Designing a minibinder against an RHS repeat protein

A protein surface made of strands and loops poses a double chemical problem. Its exposed backbone groups need hydrogen-bond partners if water is displaced, while its side chains need neighbours of matching shape and polarity. The target here is an RHS repeat domain-containing protein from Paenibacillus barengoltzii, possibly just one domain of it, and the binder has 64 residues. All structures and outcomes below are computed rather than measured, so real binding may differ.

The target sequence is: MTDKNANSAGYSLGLDAMYLSVSSLDTYEPNDAPETATVMNVSQLYESYISSSTDRDFYKLSVGQSNTYFLTLLAPNGTKYRLDLFDANLQPLAVKQIVNGQDTDLSVYLVQNSVIYLKVSVADGMPISSDPYRLRWSISPLKQYTYDDANRLVRTEYEQGLYRYQTQYDYDRNGNLLKRTTVKTQLNP

The binder starts as: KQKIRLRPYLGLAPDRGELRMKFIIDLYSASGKFLLALIFDTKKEQMEFVEKLKENYEVEEVEY

This is the structural model for those sequences.
């Protein structure tokens, strides 16, 4: 009676439960740990959720070129999120940002081949939101210019932070600037 | 244990062609390995961030 059933079943069920828990989350794909961190691409917008006070979204930044990068996070209205940075060995960098309903932008020089981990979570004591946060890292934007057949500037366009900025210039037939209109639109995931 | 150094930086803004003063925090590991630098447009922003870092970093003053 005491020889092996409890040990065998206990170990097997415990290991099976732990293994099945990991397997059953594969389609959900939580990035709750550095090992399952979402790999970011430069300039790509990420839109995701923090669904509980213990939920943590991890991201991995792999630096292809030494440069200054801009890390931008927008938390949902009505709460505050926390952004934490870690080095390649997962040692905390103690670079903490508290983000609320407004863009937070962090300018960081990173060396080629370095790896940075980001953790996004709800700030202590803040409420859970059903709305997404938005996250992006980028380098200095390239501004694009468009000219008409008379070589007059008619449009500028660039992406910065979490937005695209477009300016249209309208002229009369004598070449006088009549109107300049700037539109700010959200970037898409 | 981990260390930070504060420095000013005079750099060109490529799209403006003007020299701009930047204020930098260099972060180093306890063994002295450079980790990253944080870049600010104003001394005020730099010093506000230093206050956040002092809980975990030893400040080495290097300003000239």
């Amino acid at each position: 009676m005491t020889d092996k059933n409890a040990n065998s079943a206990g170990y097997s069920l415990g290991l099976d439960a732990m293994y099945l828990s990991v397997s059953s989350l594969d389609t959900y794909e939580p990035n709750d740990a550095p090992e399952t961190a979402t790999v970011m691409n430069v300039s790509q917008l990420y839109e995701s959720y923090i669904s509980s006070s213990t939920d943590r979204d991890f991201y991995k930044l792999s630096v292809g070129q030494s440069n200054t990068y801009f890390l931008t996070l927008l938390a949902p209205n009505g709460t505050k999120y926390r952004l934490d940075l870690f080095d390649a060995n997962l040692q905390p960098l103690a670079v903490k940002q508290i983000v609320n309903g407004q863009d937070t932008d962090l300018s960081v020089y990173l060396v080629q081949n370095s790896v940075i981990y980001l953790k996004v979570s709800v700030a202590d004591g803040m409420p859970i939101s059903s709305d997404p946060y938005r996250l992006r890292w980028s380098i200095s934007p390239l501004k694009q210019y468009t000219y008409d057949d008379a070589n007059r500037l008619v449009r500028t366009e660039y992406e910065q932070g979490l937005y695209r900025y477009q300016t249209q210039y309208d002229y009369d037939r004598n070449g006088n600037l009549l109107k300049r209109t700037t539109v700010k639109t959200q970037l898409n995931p | 244990k981990q260390k930070i150094r504060l420095r000013p930086y005079l750099g060109l803004a490529p799209d403006r062609g003007e020299l701009r003063m930047k204020f930098i925090i260099d972060l180093y590991s306890a063994s002295g390995k450079f980790l990253l630098a944080l870049i600010f447009d104003t001394k005020k922003e730099q010093m506000e961030f230093v206050e956040k870092l002092k809980e975990n970093y030893e400040v080495e003053e290097v300003e000239y």

In the starting model, the binder's third strand runs alongside a target strand, with nonpolar side chains resting on the target nearby. Each variant carries one or two replacements in the binder and is compared with the baseline, the best design up to that point.

Is A37E an upgrade? No, it is predicted to be a large downgrade. In the baseline, binder Ala37 lies in the third strand and makes a backbone hydrogen bond with the backbone of target Tyr109. With glutamate there, no reliable bound arrangement emerges. Glutamate has the same backbone groups, so its longer, charged side chain is the likely trouble, perhaps being hard to accommodate where the strands meet.

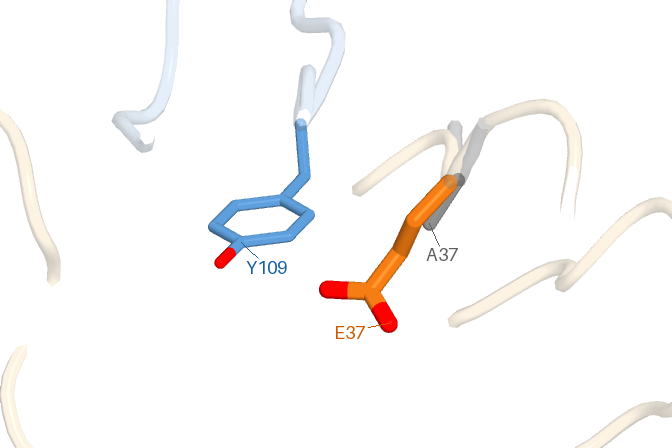
A37E is laid onto the earlier design's pose beside target Tyr109, with the old side chain gray, the new one orange and target residues blue. The close-ups each come from a single predicted structure, whose polar contacts are dashed; the description keeps to bonds found in a majority of the models.

Does combining I39V with K52Y sacrifice binding strength? Yes, a great deal of predicted strength is lost. Binder Ile39, in the third strand, rests against target Thr68 and Ser107 and pairs its backbone with that of Ser107. Binder Lys52, in the first helix, only grazes target Lys96 and Gln97. The variant cannot be placed on the target with confidence. Valine may cover too little surface, or tyrosine may fit poorly in this arrangement, but the two effects cannot be separated.

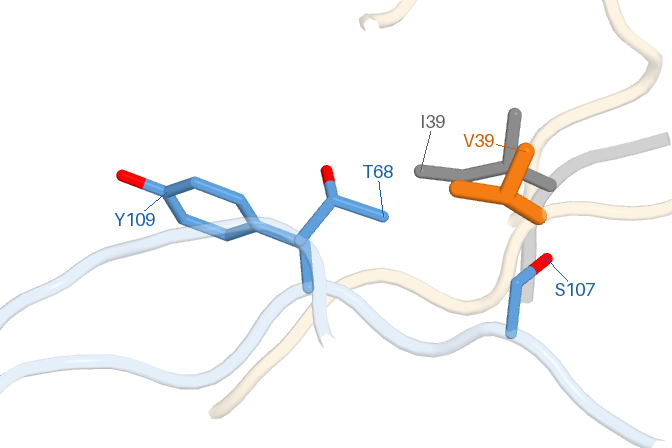
I39V is shown with target Thr68, Ser107 and Tyr109.

How, does the L38F variant fare against the baseline? It fares about equally in the prediction. Leu38, in the binder's third strand, lies against target Leu106 and Val108. Phenylalanine keeps both contacts and also reaches target Ala94. This nonpolar patch seems to have room for a ring without rewarding it, and the baseline keeps leucine.

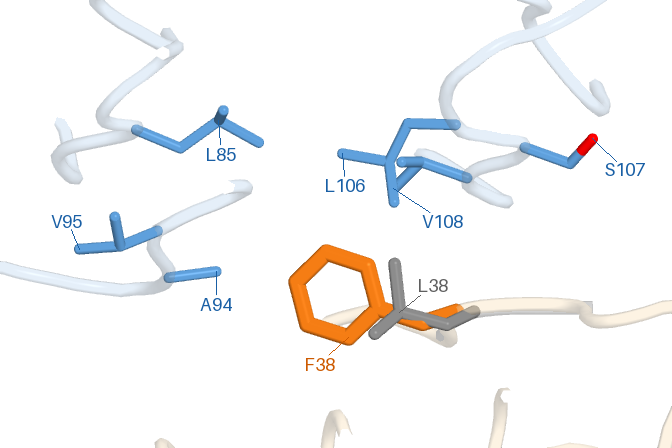
L38F is shown with target Leu85, Ala94, Val95, Leu106, Ser107 and Val108.

Suppose someone swapped in Q2V and L36Y: would that be an upgrade? No, the computed result is a severe downgrade. Binder Gln2, in a loop, scarcely meets target Pro92, whereas binder Leu36, in the third strand, nestles against target Leu93, Val108 and Leu110. The variant has no dependable placement. Forcing a larger ring and a hydroxyl into that greasy cluster is the more plausible cause, although Q2V cannot be cleared.

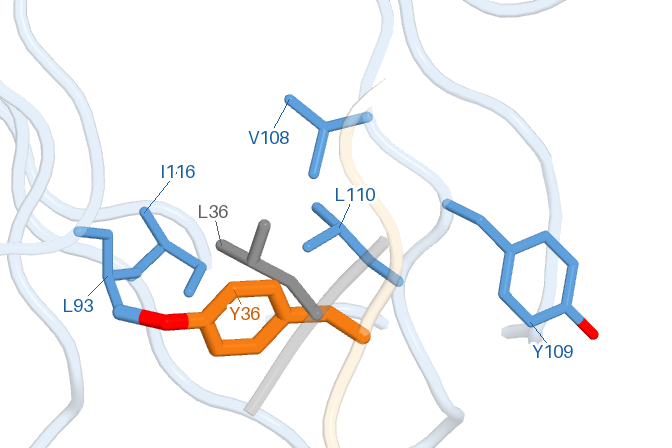
L36Y is shown with target Leu93, Val108, Tyr109, Leu110 and Ile116.

Does the A37Y variant gain or lose affinity? It is expected to lose a great deal. Binder Ala37 pairs with the backbone of target Tyr109, while the tyrosine version yields no trustworthy complex in which to look for that bond. Tyrosine is uncharged, so charge alone cannot account for both this result and the one with glutamate. Size is a likelier common factor.

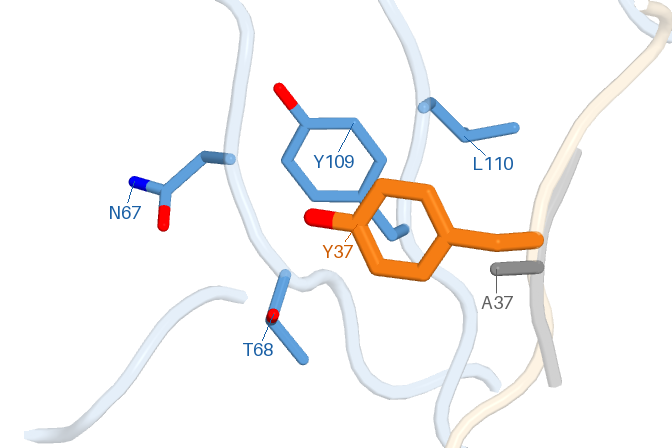
A37Y is laid onto the earlier design's pose with target Asn67, Thr68, Tyr109 and Leu110.

Does the A37W variant bind the target more tightly than the baseline? No, modelled binding is far weaker. Again the backbone bond from binder Ala37 to target Tyr109 gives way to an uncertain placement. Tryptophan offers a broad surface for packing, but that helps only where there is space. The results suggest that a long or bulky side chain here obstructs the close approach of the strands.

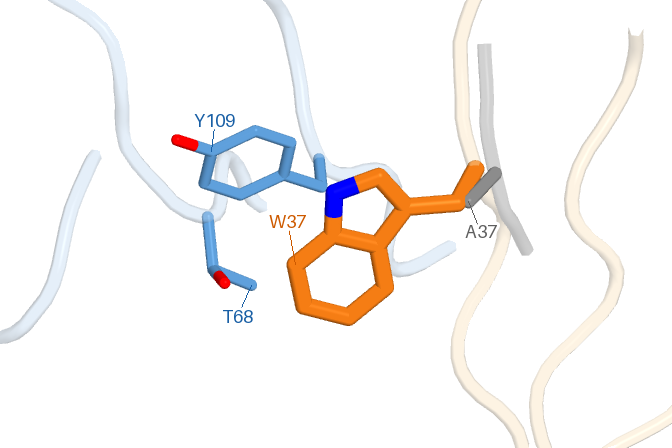
A37W is shown with target Thr68 and Tyr109.

Is I39V together with Y57F an upgrade? No, the prediction is a steep downgrade. The first replacement trims the binder side chain that touches target Thr68 and Ser107. The second removes the hydroxyl from binder Tyr57, a loop residue lying on target Leu93. No convincing complex results. I39V is now common to two very poor variants, which casts suspicion on it, though it has not been tried alone.

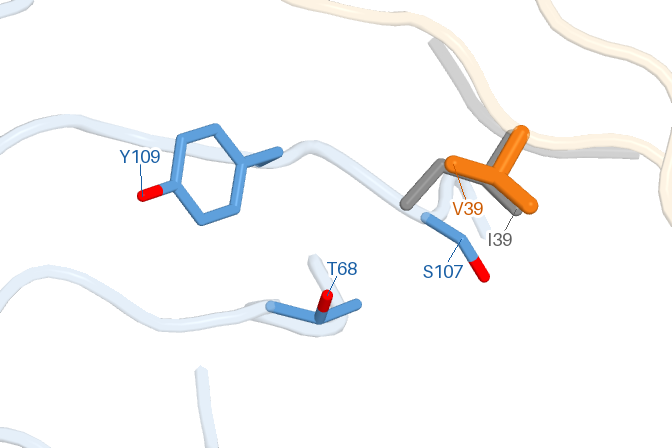
I39V is laid onto the earlier design's pose with target Thr68, Ser107 and Tyr109.

Does F49N sacrifice binding strength? No, predicted strength improves, and this variant becomes the baseline. Phe49, in the binder's first helix, lies against target Val95 and Leu106. Asparagine instead touches target Ala94 and hydrogen-bonds to the backbone of Val95, and the binder shifts its position.

With that shift, binder Glu45 forms a salt bridge with target Lys96, binder Lys52 settles on target Val95, and binder Leu53 meets target Leu93. In exchange, binder Leu36, Leu38 and Ile39 lose their respective contacts with target Val108, Leu106 and Thr68. A smaller, polar side chain seems to let the helix seat better along this target strand, which may matter more than any single bond.

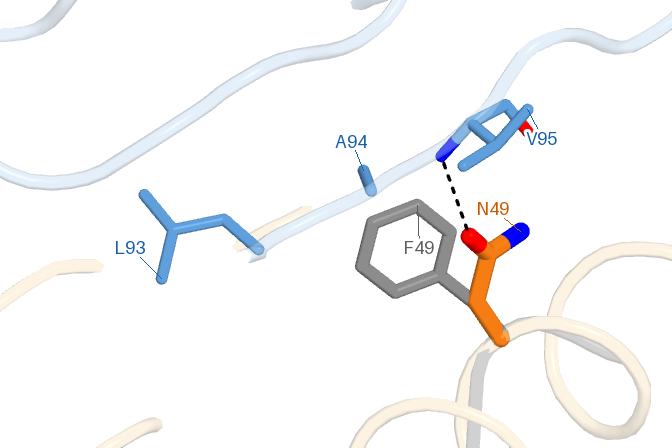
F49N is shown with target Leu93, Ala94 and Val95, the old binder laid onto the new pose.

How does a variant with R16I and N49D fare against the new baseline? It is computed to fare about equally, and neither replacement is kept. Position 16, in the binder's first strand, has no persistent target contact as either residue. Aspartate at binder position 49 still touches target Ala94 but lacks the hydrogen bond to Val95. Meanwhile binder Leu38 reaches target Leu93, and binder Tyr57 hydrogen-bonds to target Asp87. These gains may offset the loss, or asparagine's particular bond may matter less than its modest size.

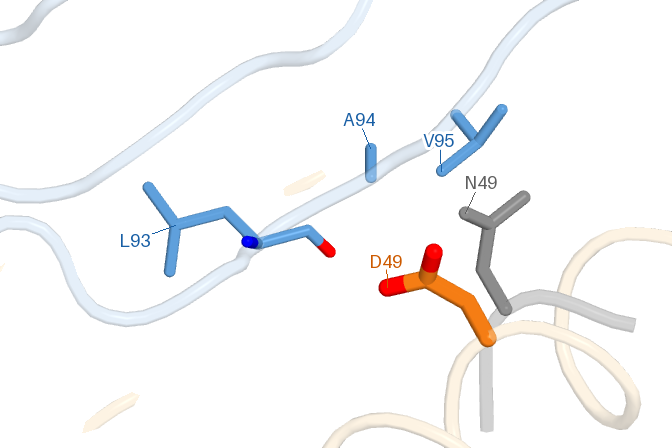
N49D is shown with target Leu93, Ala94 and Val95.

Suppose someone swapped in K52Y alone: would that be an upgrade? Yes, it is a predicted upgrade and is carried forward. In the binder's helix, Lys52 rests only on target Val95, whereas tyrosine spreads over target Pro92, Leu93, Ala94 and Val95. Binder Asn49 also moves its hydrogen bond from the backbone of target Val95 to that of Leu93. A flat ring probably covers this nonpolar stretch better than a flexible, charged chain. The earlier poor result with K52Y may therefore reflect the accompanying I39V, or the different seating with Phe49 still in the binder.

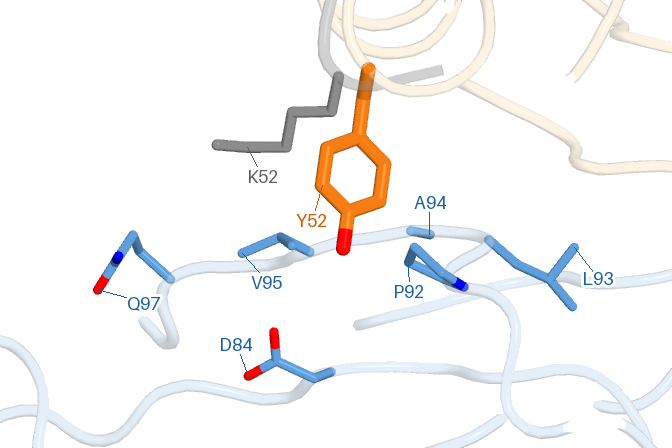
K52Y is shown with target Asp84, Pro92, Leu93, Ala94, Val95 and Gln97.

Does the variant with Y9R and E60L gain or lose affinity? It gains predicted affinity, and both replacements join the baseline. Neither binder position 9, in the first strand, nor position 60, in a loop, touches the target consistently before or after. New contacts appear elsewhere, with binder Pro14 on target Thr68, binder Arg16 on target Gln160, and binder Asn56 on target Pro92. The effect is presumably indirect. The contacts do not reveal how it arises or which replacement is responsible.

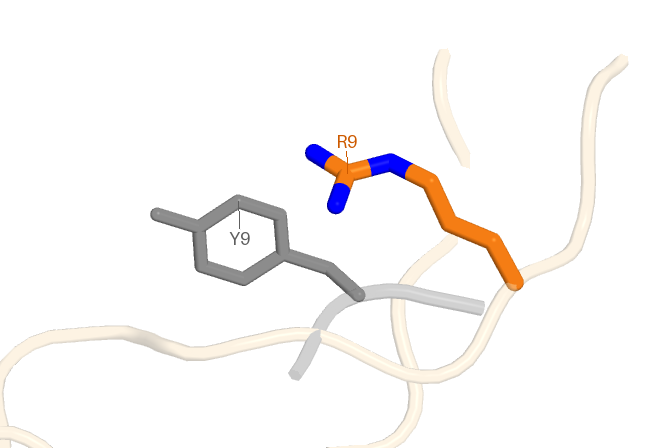
Y9R is shown with the old binder laid onto the new pose, and no target residue is near enough to draw.

Does the variant with L38A and N56H bind more tightly than the baseline? No, expected binding is essentially unchanged, so the baseline stands. Binder Leu38 leans on target Val108, while alanine only brushes target Ala94, Ser107 and Val108. At position 56 in the binder's helix, histidine touches target Pro92 as asparagine does.

Elsewhere, binder Leu27 gains a contact with target Leu93 and binder Tyr52 loses one. Binder Asn49 leaves target Ala94 and returns its hydrogen bond from the backbone of Leu93 to that of Val95. Taken with L38F, this suggests that position 38 is flexible about size, although histidine could be masking a cost.

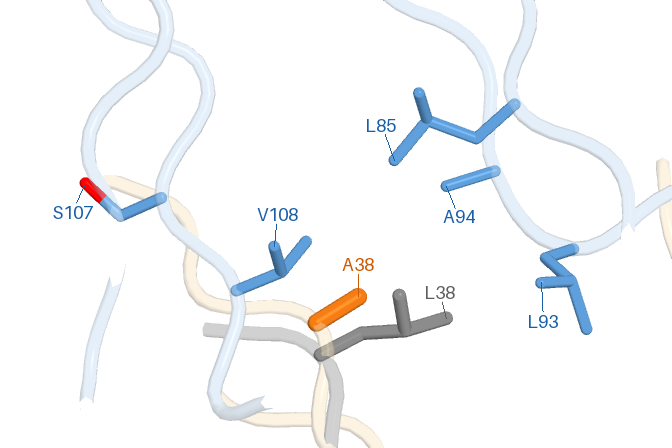
L38A is shown with target Leu85, Leu93, Ala94, Ser107 and Val108.

Is N56Y an upgrade? No, in the model it is more of a sidegrade and is not adopted. Tyrosine at binder position 56 sits on target Pro92, just as asparagine does, and binder Leu38 loses touch with target Val108. Aromatic rings often stack well on proline, but this one finds no additional partner, which may be why it brings no clear benefit.

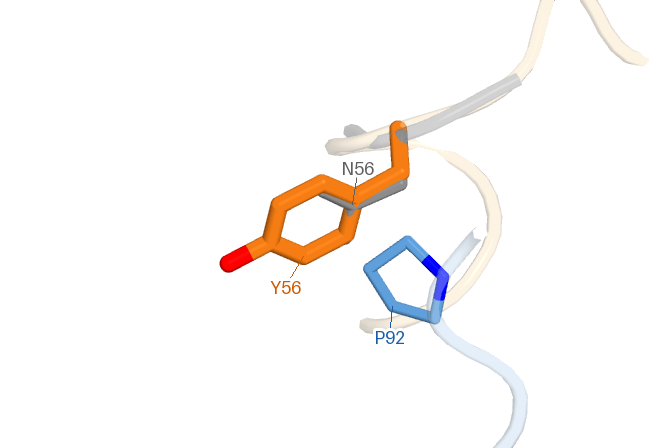
N56Y is shown with target Pro92.

Does D15L sacrifice binding strength? No, computed strength is preserved, and the baseline stays as it is. Binder position 15 lies in the first strand and makes no lasting target contact as aspartate or leucine. Although both its neighbours in the chain reach the target, a nonpolar side chain here apparently finds no target surface to cover.

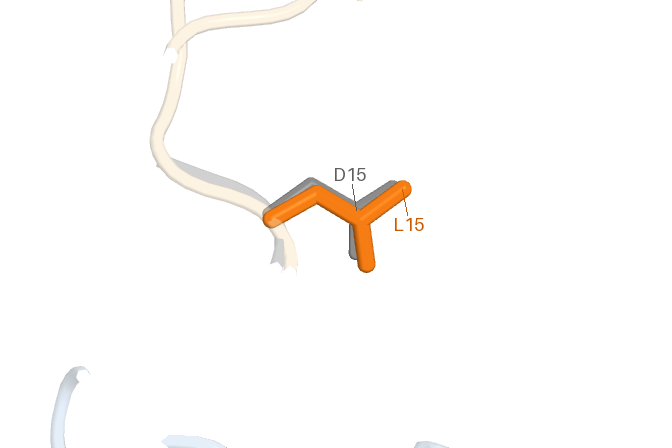
D15L is shown with no target residue near enough to draw.

How does the A37V variant fare against the baseline? It is predicted to fare about equally, so alanine remains. Valine at binder position 37 keeps the backbone bond with target Tyr109 and adds packing against that residue, while binder Tyr57 loses a hydrogen bond to the backbone of target Gln91. A compact side chain that suits strands thus seems to fit where glutamate, tyrosine and tryptophan do not, though those three were tried on the starting design.

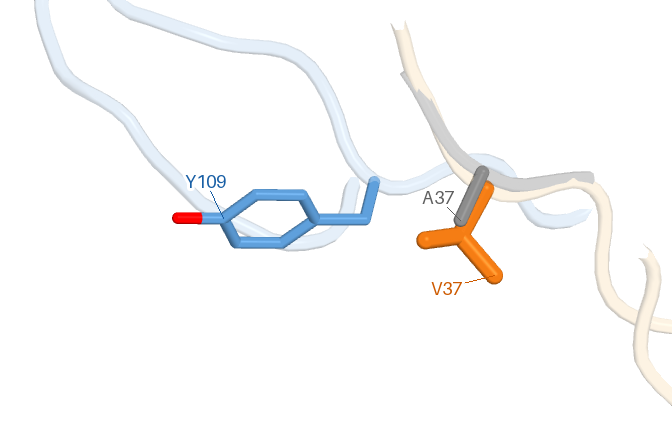
A37V is shown with target Tyr109.

Suppose someone swapped in Y57T: would that be an upgrade? No, the prediction is more of a wash, and tyrosine is retained. From its loop, binder Tyr57 lies against target Gln91 and Pro92 and hydrogen-bonds to the backbone of both. Threonine keeps only the packing on Pro92. That these bonds can go with so little effect suggests they contribute little, perhaps because water can satisfy the same groups.

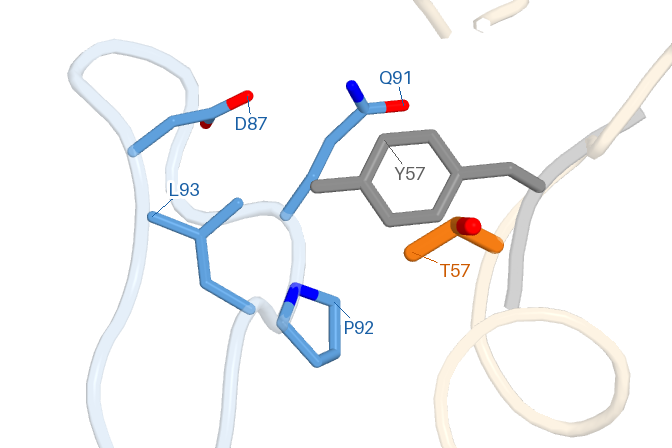
Y57T is shown with target Asp87, Gln91, Pro92 and Leu93.

The best design overall carries Y9R, F49N, K52Y and E60L. It is predicted to bind far better than the starting design, and its interface is modelled with confidence.

Its sequence is: KQKIRLRPRLGLAPDRGELRMKFIIDLYSASGKFLLALIFDTKKEQMENVEYLKENYEVLEVEY

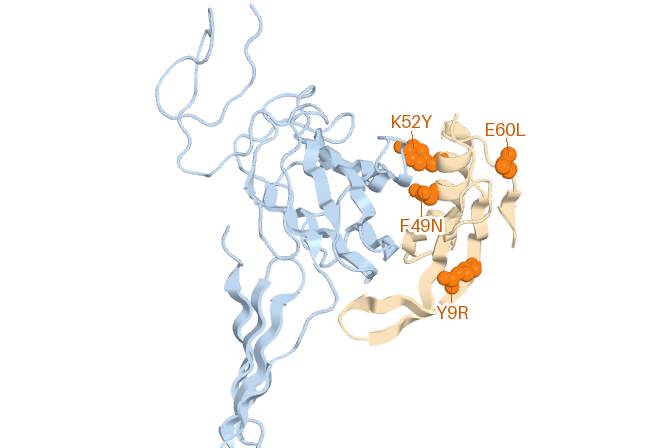
The whole final complex is shown with the target pale blue, the binder pale orange and the side chains that differ from the start as orange spheres.

For this target, the predictions favor a binder that pairs backbones along one strand and lays a helix across a second stretch. The pairing runs from binder positions 37 and 39 to target Tyr109 and Ser107. Position 37 should be compact, as alanine or valine, avoiding long or aromatic side chains. Isoleucine at 39 and leucine at 36 are the safer choices, though the evidence against valine and tyrosine, respectively, comes from paired replacements. Binder Phe34, never varied, adds cover over target Tyr109 and Val111.

In the helix, the predictions favor a small polar residue over phenylalanine at 49, and tyrosine at 52 to span target Pro92 through Val95. Binder Glu45 and Leu53, also never varied, meet target Lys96 and Leu93. Binder Arg9 and Leu60 are worth keeping as a pair, although their role is unexplained. Binder positions 15, 38, 56 and 57 appear tolerant, and none of the replacements tried there improves predicted binding.